Swapping antibody residues against a DUF4362 protein

The target is a DUF4362 domain-containing protein from Bacillaceae.

Target sequence: MHEDIKNLNKFYAFVDHFEQGEKDKIRIVSYTTEGAPMLHDLEFDGTAIHSTYDSTRDGFGPGSIEEDSCDEISVVNAVTRTEYILEGCSNQEDKELIMLVVEE

Starting antibody Fv, numbered sequentially along each chain: VH: QVQLVQSGAEVKKPGASVKVSCKASGYTNTVMSINWVRQAPGQGLEWMGWISVIIGTTNYAQKVQGRVTMTADTSTSTAYMDLRSLRSDDTAVYYCARLSRGPLGPYLDVWGQGTTVTVSS VL: DIVMTQTPLSLSVTPGQPASISCKSSQSIVNSDGKTYFYWYLQKPGQPPQLLIYKISNRASGVPDRFSGSGSGTDFTLKISRVEAEDVGIYYCMQRLNGTNTFGQGTKVEIK

Modelled complex:
């Protein structure tokens, strides 16, 4: 499903602050097809990125709060999209945690 | 594990431009800020600016603003510093350096070997 | 626009004697988070600079305890309690504020 991303400049500012070693935090809100908000909180504390994914507002699933602490941001450039990925995450070994997908 | 390898020495005339490259090895597409610092013969270190290799944002020192352009090519993990309208006082060794993120705070931890640029008539 | 001024620019020190290097900023460099990102580097002959002191007073790993940093606001000091031959080189202060970095002019330390 294709959707517009609002306030992309705030996401890029978070990435820049991470690169510069400066504390920052953002919330990325995405919506299910039924309109329920999924909340992904990202906080860089100067050492690691704390990730909190909150799906408790989804009326069609069990809902959960999932937390992780991650060391790096990586970028995967594909033909029609760019993926921003958290890496070095402590709770989901061998799994990549997607922050944002930017489609053309 | 990251190493920064710079392009070779350059000799230029006043009014020309120079473009110095800085290739990161051991790079895994993680985000990185590359800083440029120069050192004229017998002089101290002078910070010139940085570039975000992935996002492309730049921040230039006021002294060189208007004459410098920093770019990056993510497919080759290479940063570039282009200095225009060269003068004899631009003669220096030009270093690239990575900005560390971590508990020590941000500082320049990995340095390239330096590129000597000589501007003479 | 921040200027970092080091004094002295040159020191000639008898081995085993103390040395002190001052660095003064043209304005406060305290970050909005309340921290001060102020560093001392040593550049030995033929080498790139290496970190000695981070965040005003903290020694980097492997730095001997004869090195100490202090200061606040605009005035900062590096002290070497006993200068040794391996301490020869050029010492730089550096500040980082709002994404910009500024080095002092450097202080050359020599053994006489």

All structures here, and all verdicts on whether binding rises, falls or holds, are computed rather than measured.

Round 1. With heavy-chain L99F and P106S, is binding tightened or loosened? Prediction: greatly loosened, by the look of it. In the starting design, L99 rests against target Q20, while P106 grazes target Q20 and G21. The variant cannot be placed reliably on the target. A bulkier ring may crowd Q20, or losing proline may slacken the binder's loop.

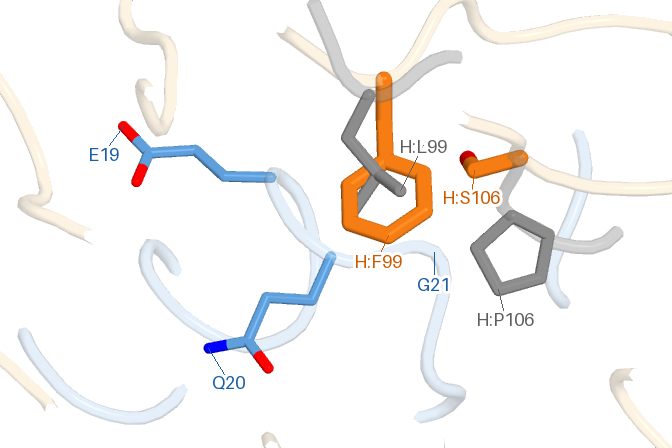
Heavy-chain L99F and P106S near target E19, Q20 and G21, with old side chains gray, new ones orange and target residues blue. These views use one predicted model apiece and draw its polar contacts as dashes; some don't hold up in repeat predictions, and the text doesn't count them.

Round 2. Does the heavy-chain V31P and S52I variant still hold onto the target as well as before? Prediction: no, it holds on less well. V31 packs against target F18, E19 and I73, with a backbone hydrogen bond to I73, and S52 hydrogen-bonds to target E19. Proline lacks a backbone NH and isoleucine a hydroxyl, so either could cost a bond, though the variant's position is too uncertain to tell.

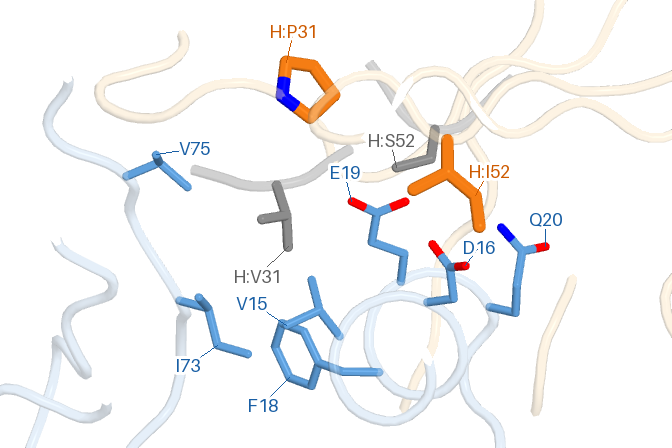
Heavy-chain V31P and S52I laid onto the earlier pose, with target V15, D16, F18, E19, Q20, I73 and V75.

Round 3. Is binding worse or better with heavy-chain N29Y? Prediction: worse. The backbone of N29 hydrogen-bonds to that of target V75, and with tyrosine no dependable arrangement emerges. That bond needs no particular side chain, so the ring may instead disturb the loop's shape or fit.

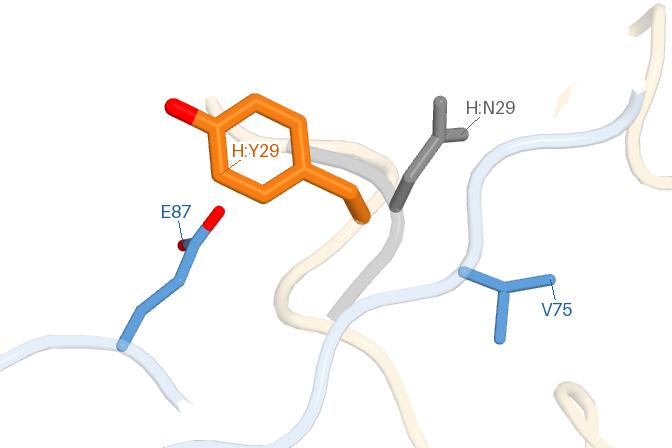
Heavy-chain N29Y with target V75 and E87.

Round 4. Does the heavy-chain V53L and I55L variant represent an improvement in binding? Prediction: yes, an improvement. Position 53 makes no lasting target contact before or after, and L55 lies against target Y12 and V15 just as isoleucine does. Leucine's shape may suit this hydrophobic helix face, but the contacts do not explain the gain. Both swaps enter the working design.

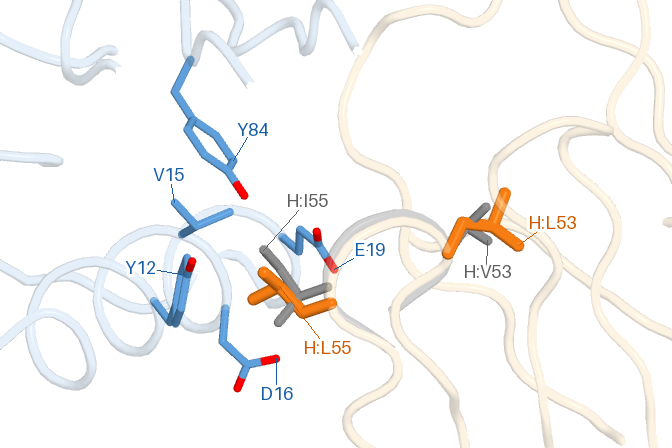
Heavy-chain V53L and I55L with target Y12, V15, D16, E19 and Y84.

Round 5. With heavy-chain V31K and P103E, is binding tightened or loosened? Prediction: loosened, it seems. V31's packing and its backbone bond to target I73 give way to glancing contacts, and E103 only brushes target T47, where proline sits snugly. Heavy-chain N29 and I54 let go of target V75, while heavy-chain S33 and L53 gain backbone bonds to target E19. The binder appears to shift from strand toward helix, and neither swap can be blamed alone.

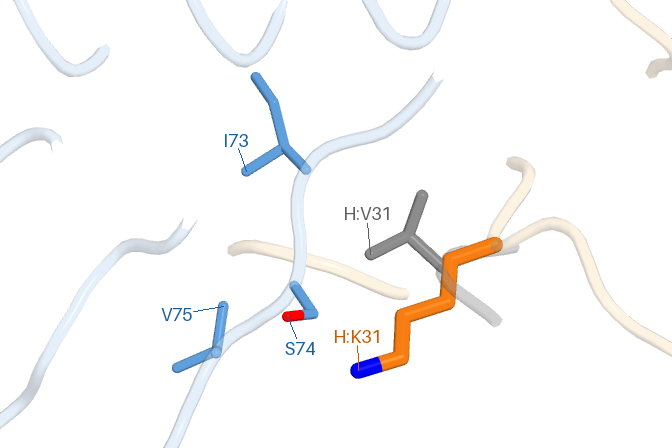
Heavy-chain V31K with target I73, S74 and V75, the old binder laid onto the new pose.

Round 6. Does the heavy-chain V31K and I54L variant hold on as well as the working design? Prediction: no, less well. K31 leans on target S74 in place of valine's contacts, and L54 extends from target V75 to V15, E19 and I73. Elsewhere, heavy-chain N29 and W50 lose hydrogen bonds to target V75 and Q20, and heavy-chain T30 leaves target E72. Those losses may outweigh the added packing.

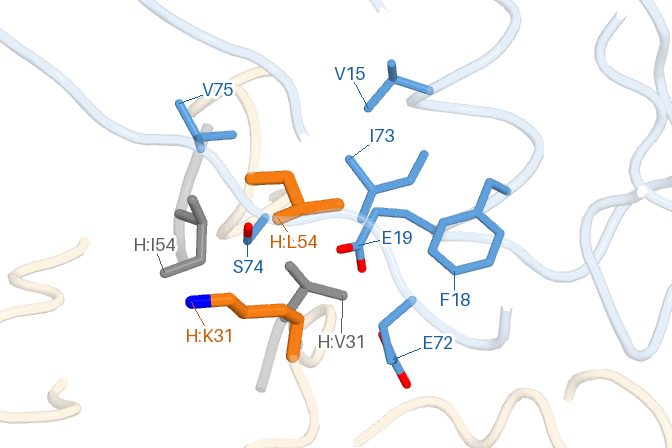
Heavy-chain V31K and I54L with target V15, F18, E19, E72, I73, S74 and V75, the old binder laid onto the new pose.

Round 7. Is binding worse or better with heavy-chain M32K and W50S? Prediction: much worse. M32 only skims target E19, whereas W50 both presses on target Q20 and hydrogen-bonds to it. The variant finds no convincing fit. Tiny serine plausibly leaves a gap beside Q20, although the new charge at 32 could also contribute.

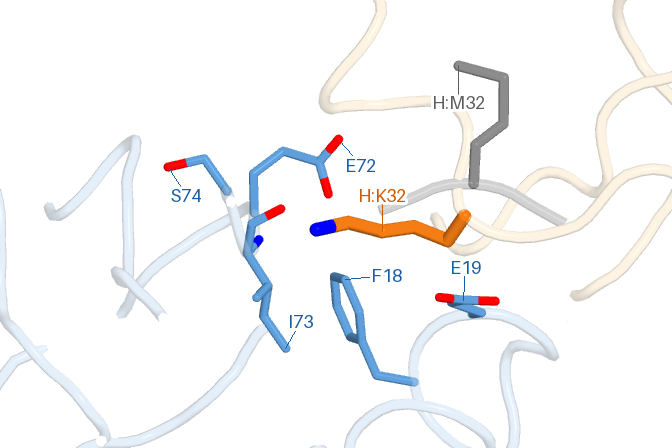
Heavy-chain M32K laid onto the earlier pose, with target F18, E19, E72, I73 and S74.

Round 8. Do heavy-chain M32N and W50N improve binding? Prediction: no, a large regression. Again the complex is too uncertain to read. Asparagine can form hydrogen bonds but cannot cover target Q20 as tryptophan does, which hints that the ring matters. The effect of M32N cannot be separated out.

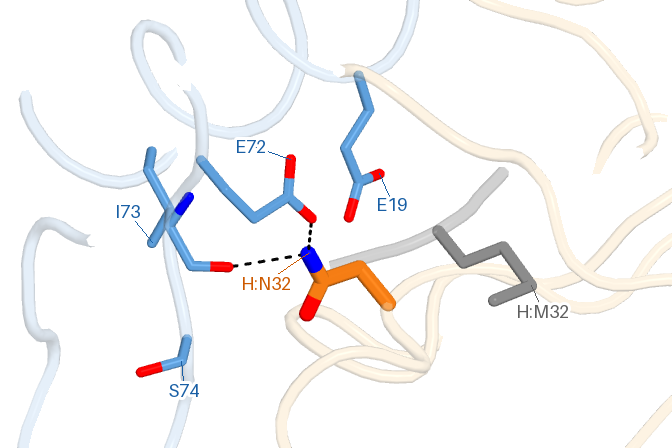
Heavy-chain M32N with target E19, E72, I73 and S74.

Round 9. With heavy-chain N29D and I54L, is binding tightened or loosened? Prediction: loosened, by the look of it. D29 keeps the backbone bond to target V75, and L54 stays against V75 while adding target Y84. These contacts leave the decline unexplained, though an extra negative charge may be unwelcome near such an acidic surface.

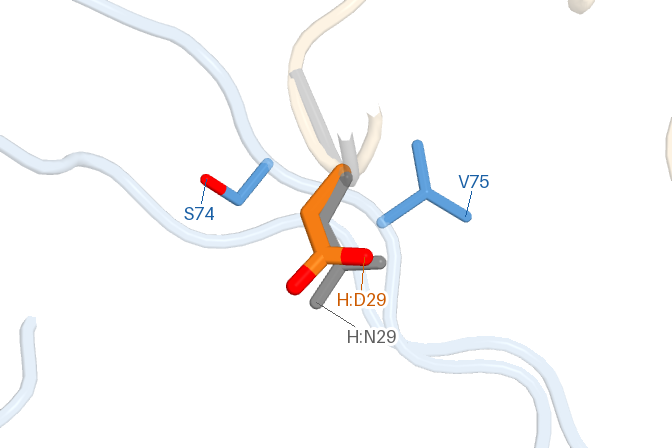
Heavy-chain N29D with target S74 and V75.

Round 10. With heavy-chain R101N and light-chain R96H, does the antibody still hold on as well? Prediction: yes, about as well. The arginines' salt bridges, to target E72 and E22 respectively, disappear. However, N101 nestles against target F18 and bonds to its backbone, and H96 retains similar contacts with target Q20. The bridges seem replaceable, but neither swap is kept.

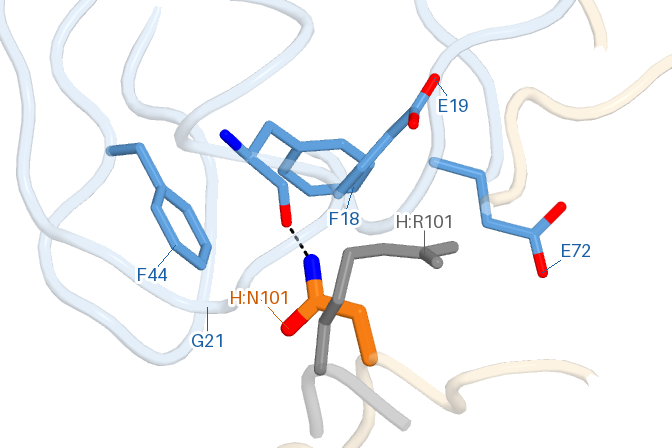
Heavy-chain R101N with target F18, E19, G21, F44 and E72.

Round 11. Is binding worse or better with heavy-chain W50K? Prediction: far worse. This lone swap removes the ring that covers and hydrogen-bonds to target Q20, and no trustworthy placement remains. Flexible, charged lysine is probably a poor substitute for a flat aromatic surface.

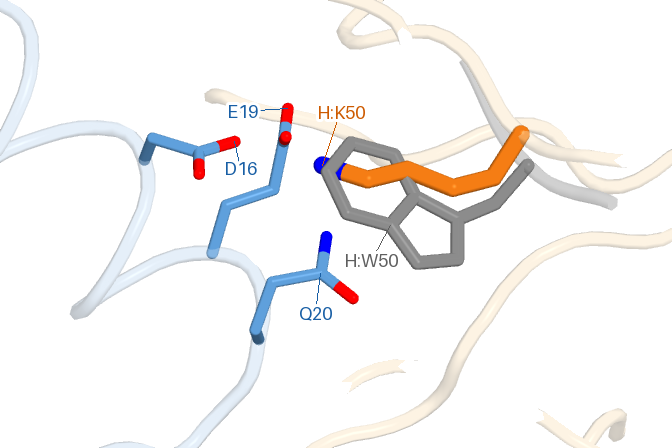
Heavy-chain W50K with target D16, E19 and Q20.

Round 12. Does pairing heavy-chain T57R with light-chain K35D improve binding? Prediction: yes, an improvement. Threonine's hydrogen bond to target D16 becomes an arginine salt bridge with added packing. K35D removes a positive charge beside target K23, and although D35 hardly reaches that lysine, light-chain D33 now forms a salt bridge with it. Better charge matching at either site or both likely helps, even as heavy-chain W50 loses its hydrogen bond to target Q20. Both swaps join the working design.

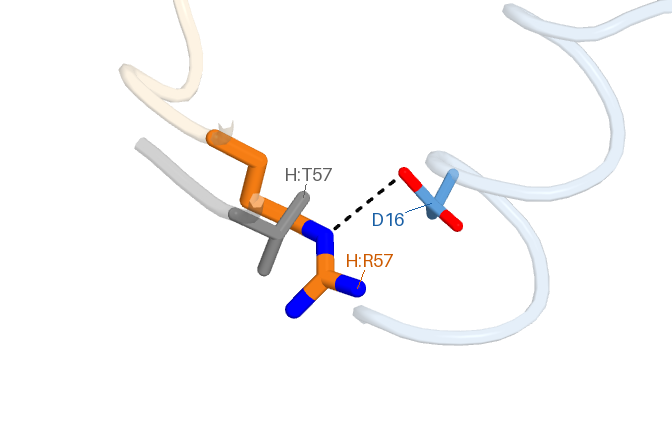
Heavy-chain T57R with target D16.

Round 13. With light-chain G99N, is binding tightened or loosened? Prediction: seemingly neither. Glycine scarcely meets target E22, while asparagine fits against target Q20 and E22 and hydrogen-bonds to the latter. The cost of stripping water from these polar groups may cancel the benefit. The working design keeps glycine.

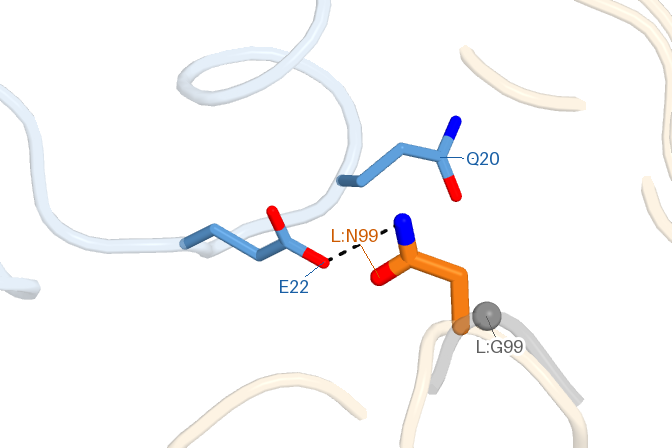
Light-chain G99N with target Q20 and E22.

Round 14. Does the heavy-chain V31M and W50H variant hold on as well as before? Prediction: yes, roughly as well. M31 gives up valine's contacts with target E19 and I73, but H50 still lies against target Q20, suggesting that a smaller aromatic ring can serve. New contacts, including heavy-chain S52 with target Q20 and light-chain Y37 with target E22, may offset the losses. Neither swap is carried forward.

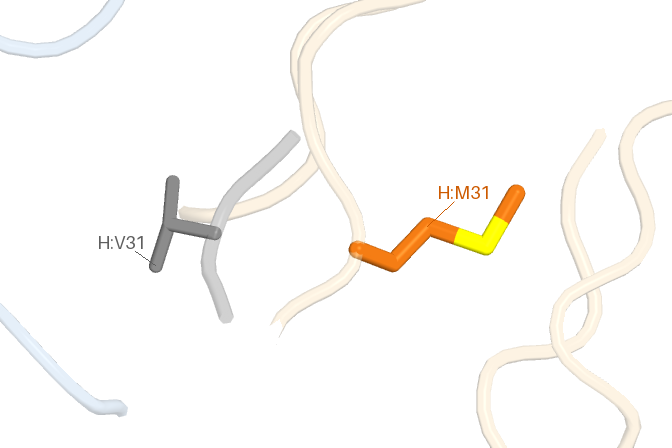
Heavy-chain V31M, the old binder laid onto the new pose, with no target residue near enough to draw.

Round 15. Is binding worse or better with heavy-chain V31K alone? Prediction: better. Lysine gives up valine's packing and backbone bond to target I73, and only brushes target E19, E72, I73 and S74. The gain may arise elsewhere: heavy-chain S33 and S52 form new hydrogen bonds to target E19 and D16, and heavy-chain P106 settles against target Q20. Rounds 5 and 6 pair this swap with others on an earlier working design, and either difference could explain the contrast. V31K is kept.

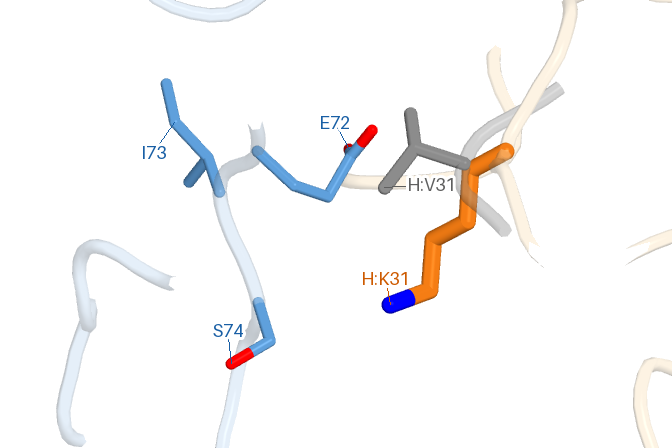
Heavy-chain V31K with target E72, I73 and S74, the old binder laid onto the new pose.

Round 16. Does heavy-chain S52I represent an improvement in binding? Prediction: no, a large regression. Serine's hydrogen bond to target D16 is replaced by isoleucine pressing on target E19, and heavy-chain S33 and L53 lose their hydrogen bonds to E19. A greasy, branched side chain apparently disrupts this polar network. New salt bridges from heavy-chain K31 and R101 to target E87 and E19 do not compensate.

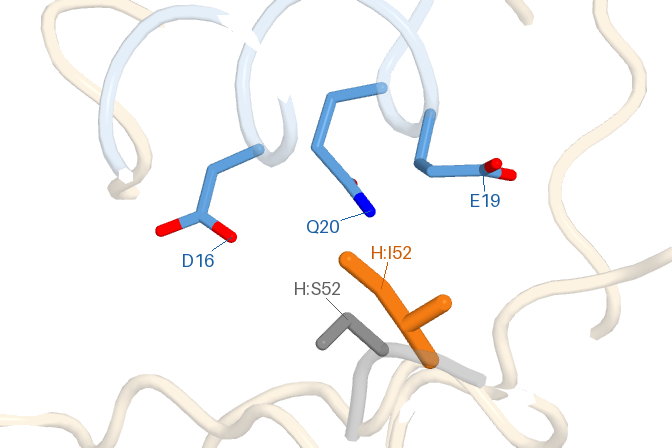
Heavy-chain S52I with target D16, E19 and Q20.

The best design is that of round 15, predicted to bind far better than the start. It carries heavy-chain V31K, V53L, I55L and T57R, plus light-chain K35D.

Final sequence: VH: QVQLVQSGAEVKKPGASVKVSCKASGYTNTKMSINWVRQAPGQGLEWMGWISLILGRTNYAQKVQGRVTMTADTSTSTAYMDLRSLRSDDTAVYYCARLSRGPLGPYLDVWGQGTTVTVSS VL: DIVMTQTPLSLSVTPGQPASISCKSSQSIVNSDGDTYFYWYLQKPGQPPQLLIYKISNRASGVPDRFSGSGSGTDFTLKISRVEAEDVGIYYCMQRLNGTNTFGQGTKVEIK

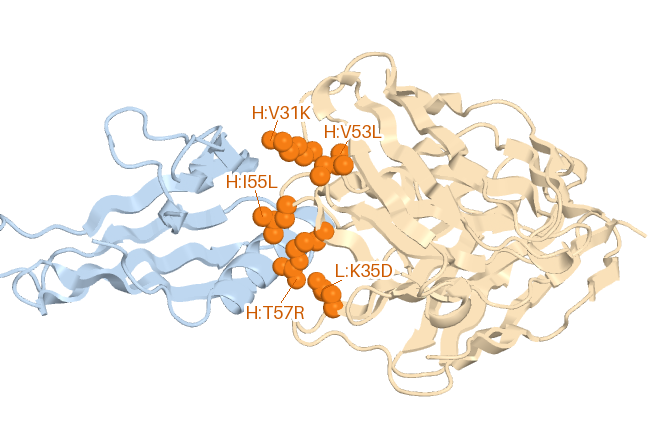
The final complex, with the target pale blue, the binder pale orange and side chains that differ from the start as orange spheres.

What does this target want? The predictions favor a binder centered on the target helix bearing D16, E19 and Q20. In the confidently modelled final complex, heavy-chain S33 and the backbones of L53 and I54 hydrogen-bond to target E19, while small, polar S52 and positive R57 on the same chain engage target D16. Target Q20 is cradled by heavy-chain W50, L99 and P106, with an aromatic ring preferred at 50. Hydrophobic heavy-chain I54 and L55 cover the patch around target Y12, V15 and F18.

At the rim, the predictions favor matched charges: light-chain D33 and D35 beside target K23. Light-chain R96 and heavy-chain R101 pair with target E22 and E72, though polar replacements do about as well. Lysine at heavy-chain 31 helps in the final setting, probably indirectly.

The computed results argue against bulky hydrophobics at heavy-chain 52, non-aromatic residues at 50, tyrosine at 29 and the L99F and P106S pair. Both variants containing heavy-chain I54L also fare worse despite its wider packing, so added contacts alone are a poor guide to predicted binding.